Student: The target is the cadmium efflux system accessory protein from Bacillota, possibly one domain of it, and the binder is a minibinder of 83 residues. Here are the two starting sequences.
Target sequence: MSSEKVTRLSNDTCDTFSYDEEKVSRIRAKIDQVSGVEMIFKALSDATRLKIAYALTLEKELCVCDVANIIGATTATASHHLRLLRNMGLARYRKEGKMVFYSLEDDHVRQLVSIAMIHEKEGIRHGR
Starting design: SGERERARQARIRQLERMIASFERQLEENQARLAELEARYAAAGGGEEGDRLRDQVRRTRMRVALIIAKLMLLNDMLARARAQ

Backbone model:
Amino acid sequence: MSSEKVTRLSNDTCDTFSYDEEKVSRIRAKIDQVSGVEMIFKALSDATRLKIAYALTLEKELCVCDVANIIGATTATASHHLRLLRNMGLARYRKEGKMVFYSLEDDHVRQLVSIAMIHEKEGIRHGR
Amino acid sequence: SGERERARQARIRQLERMIASFERQLEENQARLAELEARYAAAGGGEEGDRLRDQVRRTRMRVALIIAKLMLLNDMLARARAQ
């Protein structure tokens, strides 16, 4: 090919619209399964919220005041982020007297945060 | 060297086992979600409807979490195989 000179120098896209109908149909039937997953990634893309989620993988639970001190912020700020995680189903809380303790919702959330940390570490090490 | 290659293969096998386990969990939870959604759609509201709605929400979140884990693990596996 040189196909018709074809190379119109637009190498990052198709010159002709042609696709594998069976593959596309099969995948199209499954892509709606990702509904909701983008919200999880959005929830954890905030640097402060990710720090909180990671801290909750290191301890079974943390009171709101401890979270505030860990991230170097006010209790109002920590509470805001913790409520966001809870409202998204990523964290839960319990009260004990005047204290409010937060934890990750379950092992699925804990595993996701842990895997993301490993994924990032492996990405950083590629440049040796 | 031989030690590095053995470590790489061990990591590939570990990733494959994790992916297979989460794929089974995904199938199980997708089936449960479909069942719960059908029951919720048929419910006339009230306490049963509210209970089903909460179960649907929790199961949908679990499905999303498993998918997110698989997306990360599959990328890690692809990188390990390319080394």
How does the starting design sit on the target?

Tutor: Both structures and outcomes here are computed predictions, not laboratory measurements, so whether any of these designs really binds is unknown. In the model, the binder lays two helices on the target. Helix 2 carries most of the interface: Met61, Ala64, Leu65, Ile67, Ala68, Met71, Leu72, Leu73 and Met76 offer nonpolar surface to target residues such as Val37, Ile40, Phe41, Leu112 and Ile115. Helix 1 adds Arg11, in a salt bridge with the target's Glu122, and Phe22, resting against Gln111 and Ile115. This design is the first reference, and each round pairs two replacements on the current one.

Student: The first round combines Arg11Asn on helix 1 with Leu65Trp on helix 2. Arg11 holds that salt bridge with Glu122, and Leu65 nestles among the target's Ile40, His108 and Val109. What happens?

Tutor: The pair ranks worse, so the reference stays as it is. The model no longer places the binder with confidence, which means no new contacts can be read for Asn11 or Trp65. One plausible reason is size: tryptophan is much bulkier than leucine and may not fit the same space.

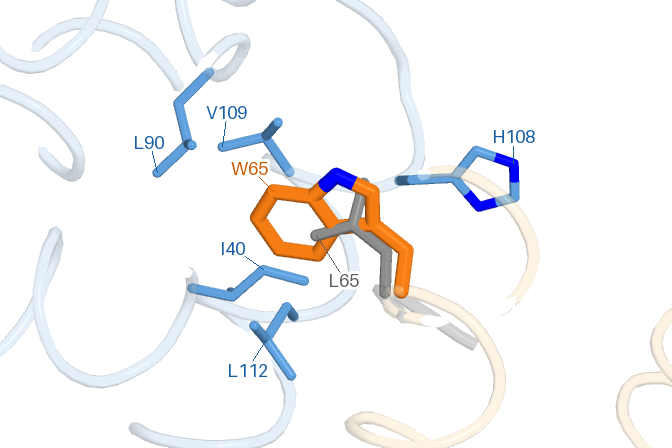
Close-up of the binder's Leu65Trp, with the old side chain in gray, the new one in orange and the target's Ile40, Leu90, His108, Val109 and Leu112 in blue. The close-ups each come from a single predicted structure, whose polar contacts are dashed; only those that persist from model to model count as bonds in the text.

Student: Next come Ala68Trp and Met76Arg, both on helix 2. Ala68 touches the target's Phe41 and Leu112, while Met76 lies against Ile118 and His119. How does this pair fare?

Tutor: It is predicted to bind more weakly than the reference, which is kept. Again the modelled placement is too uncertain to assign contacts to either new residue. Alanine is small and tryptophan very large, so crowding at position 68 is a likely contributor, though the arginine could matter too.

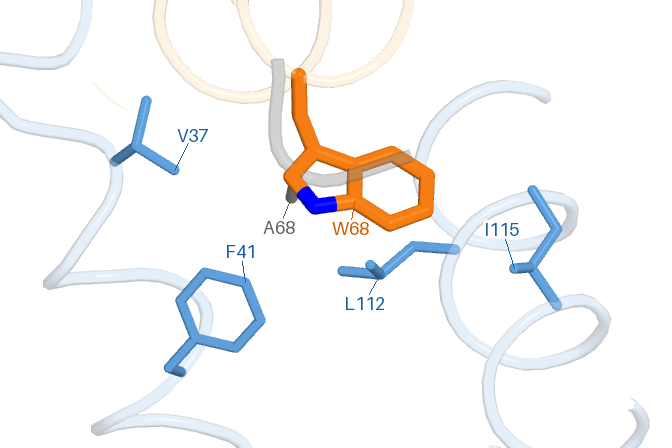
Close-up of the binder's Ala68Trp beside the target's Val37, Phe41, Leu112 and Ile115.

Student: Now Arg11Tyr is paired with Lys69Ile. Arg11 still has its salt bridge with Glu122, and Lys69, on helix 2, hydrogen-bonds to His108 and Gln111 while lying along Gln111, Leu112 and Ile115. Does giving up two positive charges cost anything?

Tutor: Not by the predictions: this pair ranks far better, and both replacements go into the new reference. Tyr11 keeps hold of Glu122 through a hydrogen bond and direct packing. Ile69 loses the hydrogen bonds but covers His108, Gln111, Leu112 and Ile115. A nonpolar side chain probably suits Leu112 and Ile115 better than a charged one, although the pair doesn't show how much each replacement contributes. Elsewhere, Gln25 gains a hydrogen bond to His108 and Met61 reaches Leu90, while Ala68 and Met71 lose contact with Phe41.

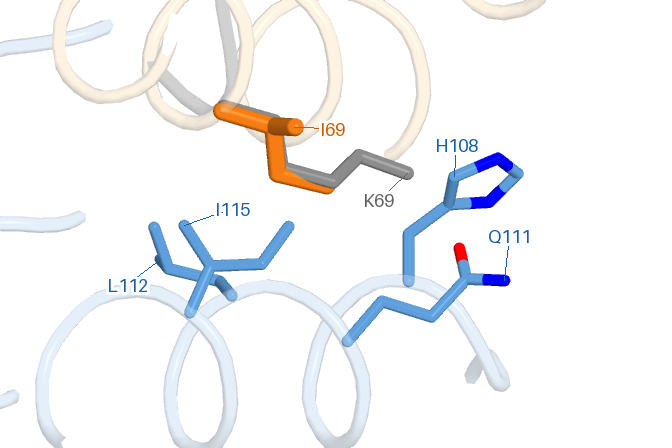
Close-up of the binder's Lys69Ile with the target's His108, Gln111, Leu112 and Ile115.

Student: With Ile69 in place, the following round tries Ile69Phe together with Ile67Tyr. Ile67 rests on the target's Val37, one helix position group away from Ile69's patch around Leu112 and Ile115. Would aromatic rings add useful surface?

Tutor: The prediction says no: the pair ranks far worse, and both isoleucines stay. The complex loses its well-defined modelled arrangement, so neither ring has contacts worth describing. Both new side chains are larger than isoleucine, and the likeliest inference is that there is little spare room for them.

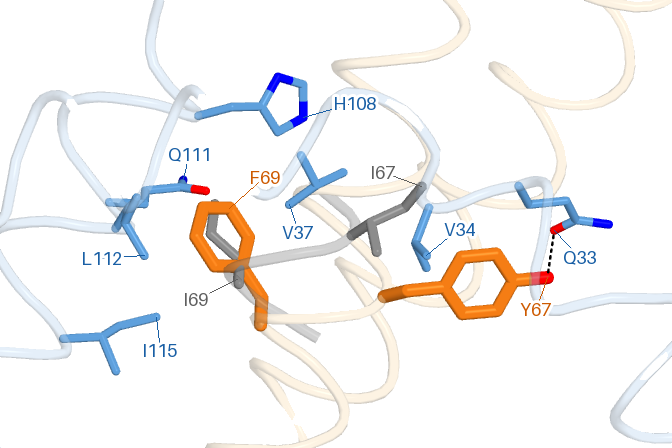
Close-up of the binder's Ile69Phe and Ile67Tyr near the target's Gln33, Val34, Val37, His108, Gln111, Leu112 and Ile115.

Student: What about Leu73Ile with Arg79Ala, towards the end of helix 2? Leu73 sits on the target's Ile115, and Arg79 only grazes His119 and Gly123.

Tutor: This one ranks about level with the reference, so nothing is carried forward. Ile73 still meets Ile115, as expected from a swap between two nonpolar residues of equal size, and Ala79 makes no lasting contact. Curiously, Tyr11 loses its modelled contacts with Glu122, yet the ranking hardly moves; the contacts don't explain why.

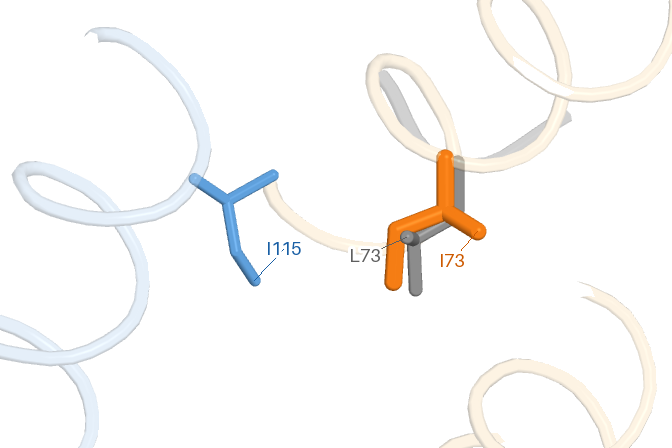
Close-up of the binder's Leu73Ile against the target's Ile115.

Student: Then Arg62His and Ile67Leu, both on helix 2. In the reference, Arg62 forms a salt bridge with the target's Asp106 and also lies against His108, while Ile67 covers Val37. Where does that land?

Tutor: Far below the reference, which is unchanged. His62 keeps only a hydrogen bond to Asp106. Leu67 retains Val37 and adds Gln33, so its own contacts look no poorer, but Met61 lets go of Leu90. The clearest suspect is the lost salt bridge, since histidine carries a full positive charge much less readily than arginine.

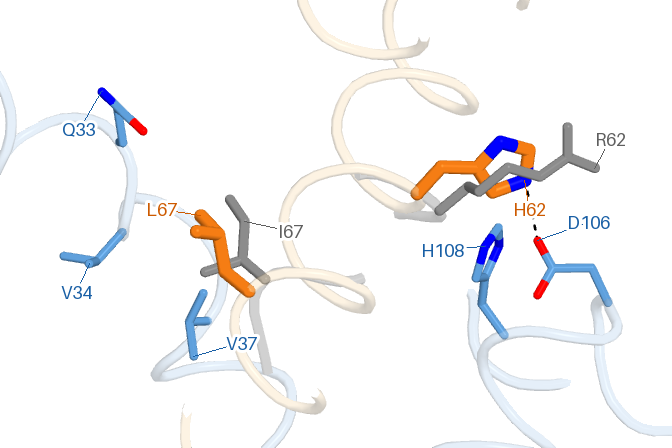
Close-up of the binder's Ile67Leu and Arg62His with the target's Gln33, Val34, Val37, Asp106 and His108.

Student: Suppose position 62 keeps its charge: Arg62Lys, joined by Phe22Tyr on helix 1. Phe22 currently rests against His108 and Gln111, and Arg62 still bridges to Asp106.

Tutor: The pair is predicted to bind more weakly, and neither replacement is kept. Tyr22 gains a hydrogen bond to Gln111 but gives up the packing that Phe22 had. Lys62 touches His108 and no longer pairs with Asp106 in the model. That lost salt bridge may account for the drop, which would mean that a positive charge alone isn't enough here.

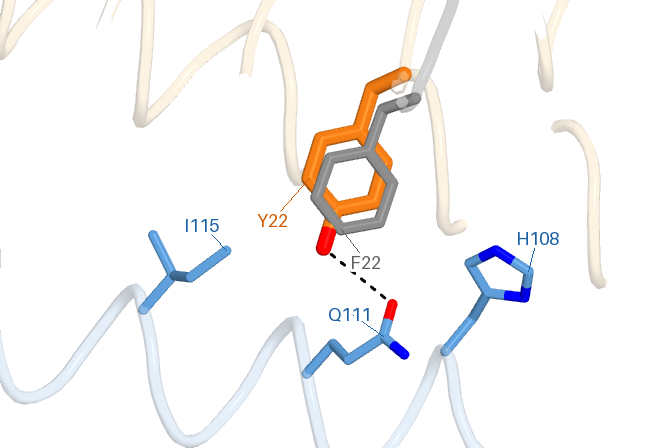
Close-up of the binder's Phe22Tyr with the target's His108, Gln111 and Ile115.

Student: Position 22 comes up again in Phe22His, this time with Ile67Trp. The old contacts are the same: Phe22 on His108 and Gln111, Ile67 on Val37. Which way does it go?

Tutor: It ranks worse, and the reference holds. His22 makes a hydrogen bond to Gln111 without the former packing, and Trp67 lies on Gln33 instead of Val37. Trading a nonpolar neighbour for a polar one is a reasonable explanation, but with two replacements the blame can't be divided.

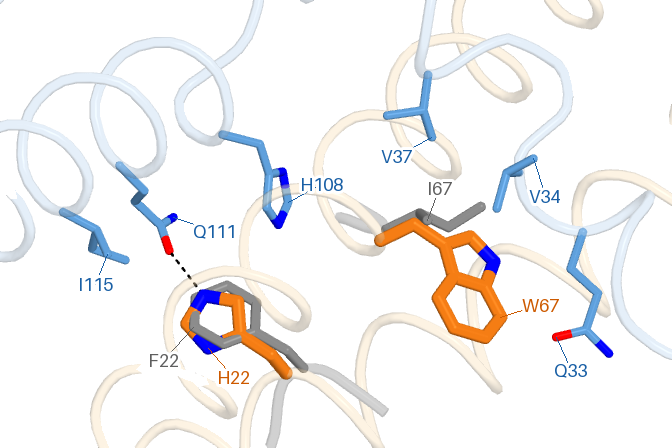
Close-up of the binder's Phe22His and Ile67Trp near the target's Gln33, Val34, Val37, His108, Gln111 and Ile115.

Student: The next pair is Leu65Phe and Ile67Met. Leu65 is still surrounded by Ile40, His108 and Val109, and Ile67 by Val37. Could a bigger ring at 65 and a flexible chain at 67 find more to touch?

Tutor: Phe65 does find more, but the design ranks far worse and the reference is retained. The ring keeps all of leucine's contacts and adds Leu90 and Leu112, whereas Met67 swaps Val37 for Gln33. Around them, Met61 loses Leu90, Arg62 stops packing on Asp106, and Ala68 picks up Phe41. Perhaps the larger ring displaces its neighbours; in any case, more contacts at one position don't guarantee a better ranking.

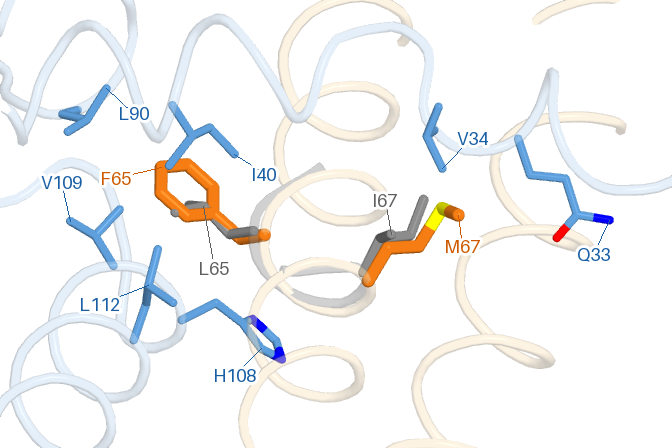
Close-up of the binder's Leu65Phe and Ile67Met with the target's Gln33, Val34, Ile40, Leu90, His108, Val109 and Leu112.

Student: Leu65Pro and Ala68Glu follow, still in the middle of helix 2. Leu65 has the same three neighbours, and Ala68 now touches only Leu112.

Tutor: That combination ranks far worse, leaving the reference alone. No dependable binding arrangement comes out of the model, so contacts for Pro65 and Glu68 can't be given. Proline tends to break helices, and this helix carries most of the interface, which is probably reason enough.

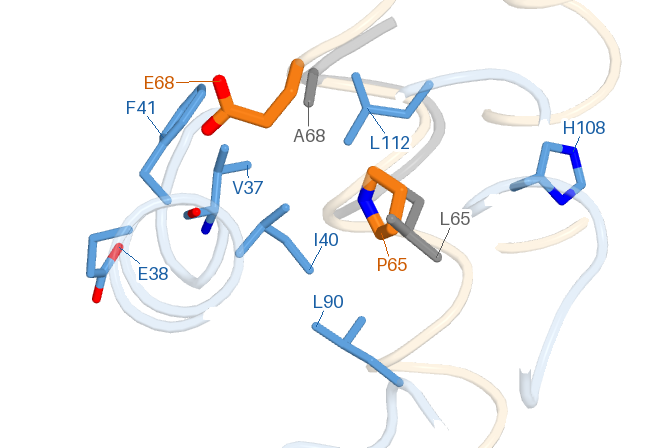
Close-up of the binder's Leu65Pro and Ala68Glu, laid onto the earlier design's pose, with the target's Val37, Glu38, Ile40, Phe41, Leu90, His108 and Leu112.

Student: Here is a round on the charged end of helix 2: Arg58Asp with Arg62Tyr. Arg58 packs against the target's Glu105 and forms a salt bridge with it, and Arg62 does likewise with Asp106, besides touching His108. What is the verdict?

Tutor: The pair is predicted to bind far more weakly, so both arginines remain. The modelled complex is too unsettled to show what Asp58 or Tyr62 would touch. Asp58 would put a negative charge near the negative Glu105, and repulsion there is a likely part of the trouble.

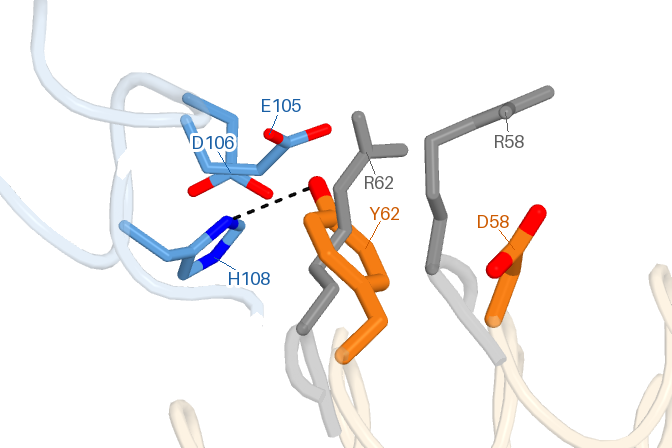
Close-up of the binder's Arg62Tyr and Arg58Asp near the target's Glu105, Asp106 and His108.

Student: Phe22Tyr returns, now alongside Ala64Leu. Phe22 rests on His108 and Gln111, and Ala64, on helix 2, makes small contacts with Val37 and Ile40. Does the different partner matter?

Tutor: It seems to. This pair ranks better, and Tyr22 and Leu64 both enter the new reference. Tyr22 hydrogen-bonds to Gln111 and packs on Gln111 and Ile115, though it leaves His108. Leu64 keeps Val37 and Ile40 and reaches Gly36 as well. The larger nonpolar side chain at 64 probably covers more of that surface, but neither replacement is tested alone, so the credit is shared.

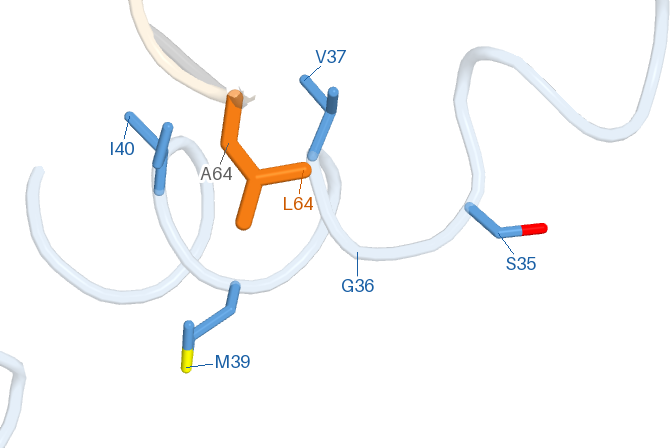
Close-up of the binder's Ala64Leu with the target's Ser35, Gly36, Val37, Met39 and Ile40.

Student: From this reference, consider Tyr22Arg with Leu72Asn. Tyr22 has the Gln111 and Ile115 contacts just described, and Leu72 on helix 2 lies over Ile115, Ala116 and His119.

Tutor: The result ranks far worse, and neither replacement is adopted. The model can't settle on how the two proteins meet, so the new side chains have no reliable partners. Polar asparagine is a poor match for the nonpolar Ile115 and Ala116, which likely contributes, though the arginine may share the blame.

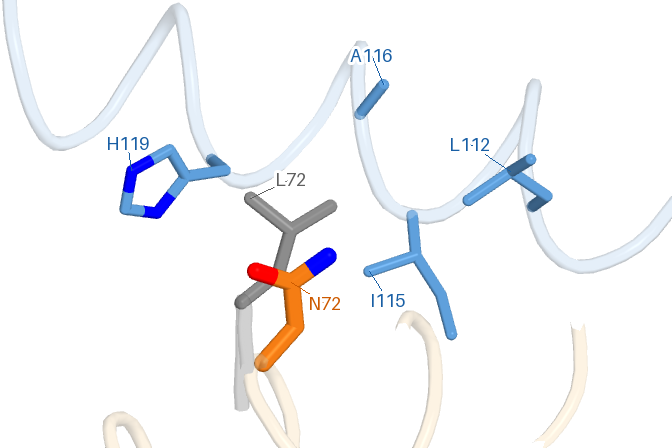
Close-up of the binder's Leu72Asn with the target's Leu112, Ile115, Ala116 and His119.

Student: What of Glu16Gln and Ser21Asp, on helix 1? Neither Glu16 nor Ser21 has a lasting contact with the target.

Tutor: The ranking is essentially unchanged, and the reference stays. Gln16 and Asp21 don't make lasting contacts either. One charge disappears and another appears, but apparently too far from the target to count for much.

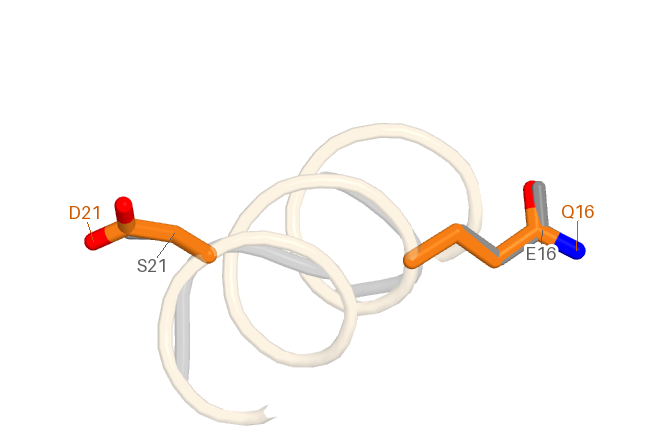
Close-up of the binder's Glu16Gln and Ser21Asp, with no target residue close enough to be drawn.

Student: Another round reverses position 22 with Tyr22Phe and adds Leu65Ser. Tyr22 would give up its hydrogen bond to Gln111, and Leu65 its place among Ile40, His108 and Val109. How large is the effect?

Tutor: Large: the design ranks far worse, and the reference keeps Tyr22 and Leu65. Phe22 goes back to His108 and Gln111, while Ser65 touches only His108. Arg62 also stops packing on Asp106. Serine is small and polar, so the lost nonpolar contact with Ile40 and Val109 is a likely cause, but the pair can't tell us what Tyr22Phe does alone.

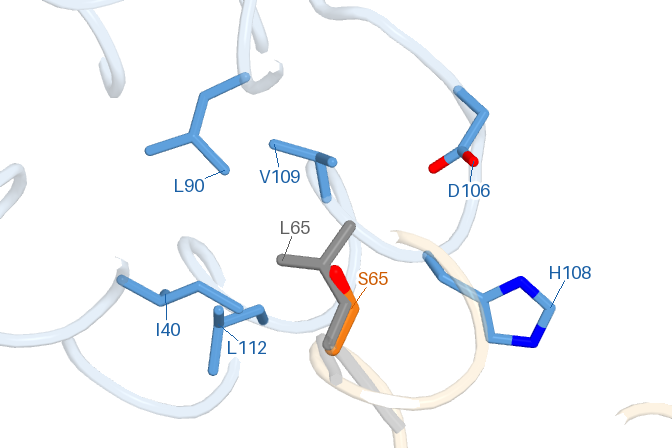
Close-up of the binder's Leu65Ser with the target's Ile40, Leu90, Asp106, His108, Val109 and Leu112.

Student: And Tyr22Trp with Leu65Glu? The residues being replaced have the same contacts as in the previous round.

Tutor: This pair also falls far behind the reference, which is kept. No trustworthy interface emerges for Trp22 or Glu65. A negative charge placed against Ile40 and Val109 is probably unfavourable, and that may be enough, whatever the tryptophan does.

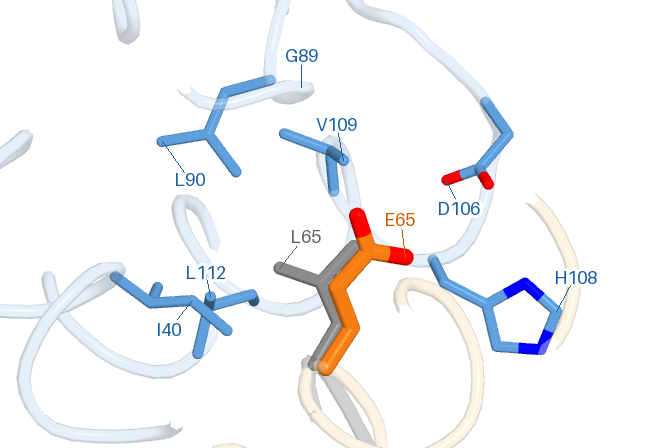
Close-up of the binder's Leu65Glu near the target's Ile40, Gly89, Leu90, Asp106, His108, Val109 and Leu112.

Student: Met61Gly and Ile66Pro are next, near the start of helix 2's contact surface. Met61 covers the target's Ile40 and Leu90, and Ile66 lies on His108.

Tutor: They rank far worse together, so Met61 and Ile66 stay. The predicted complex loses its definition and offers no contacts to interpret. As at position 65, a proline within the helix is the likeliest culprit, although glycine also removes the whole Met61 side chain.

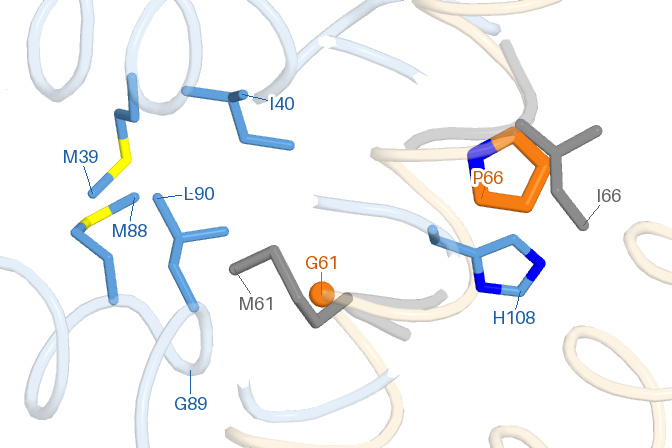
Close-up of the binder's Met61Gly and Ile66Pro with the target's Met39, Ile40, Met88, Gly89, Leu90 and His108.

Student: Now Tyr11Arg restores the starting residue on helix 1, together with Leu65Phe. Tyr11 hydrogen-bonds to and packs on Glu122; Leu65 has its usual three neighbours. Does the old salt bridge come back?

Tutor: It does, with Arg11 pairing with Glu122 again, yet the design is predicted to bind far more weakly and the reference stands. Phe65 keeps leucine's contacts and adds Leu90 and Asp106. Meanwhile Met61 loses Ile40 and Leu90, and Leu64 loses Ile40. As in the earlier Leu65Phe round, the bulkier ring may be pushing neighbours off the surface.

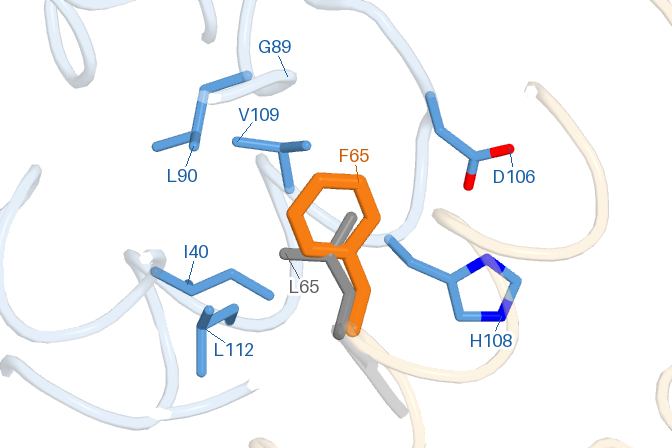
Close-up of the binder's Leu65Phe with the target's Ile40, Gly89, Leu90, Asp106, His108, Val109 and Leu112.

Student: Which design ends up as the overall best, and how does it compare with the start?

Tutor: The best is the reference carrying Arg11Tyr, Phe22Tyr, Ala64Leu and Lys69Ile, and it ranks far better than the starting design.
Final design: SGERERARQAYIRQLERMIASYERQLEENQARLAELEARYAAAGGGEEGDRLRDQVRRTRMRVLLIIAILMLLNDMLARARAQ

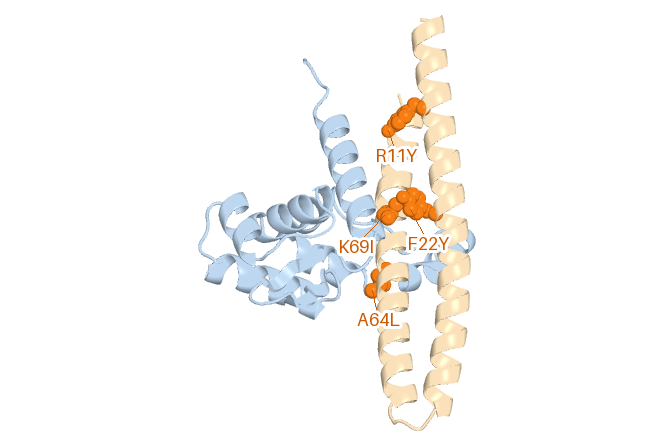
The whole final complex, with the target in pale blue, the binder in pale orange and the side chains that differ from the start as orange spheres.

Student: So what does this target want from a binder?

Tutor: The predictions favor a nonpolar strip along helix 2, closely fitted to the target. Leu65 is central: tryptophan, phenylalanine, proline, serine and glutamate there all come in lower-ranked pairs. Ile67 looks similarly particular, since tyrosine, leucine, tryptophan and methionine fare no better, though always in company. Position 69 seems to want isoleucine rather than charged lysine or bulky phenylalanine, and leucine at 64 appears to help cover Gly36, Val37 and Ile40. Met61, Ile66 and Leu72 are worth keeping, and Ala68 is best left small and uncharged.

At the edges, polarity has its place. Arg58 and Arg62 suit the acidic Glu105 and Asp106, and every replacement tried at either position belongs to a lower-ranked pair. Tyr11 answers Glu122, and Tyr22 answers Gln111 and Ile115, but the benefit of each tyrosine is never isolated. Positions 16, 21, 73 and 79 tolerate the changes tried. The things to avoid are prolines within helix 2, charge or oversized rings in its nonpolar strip, and negative charge facing Glu105. Because replacements always come in pairs, these are leanings of the predictions, not settled rules.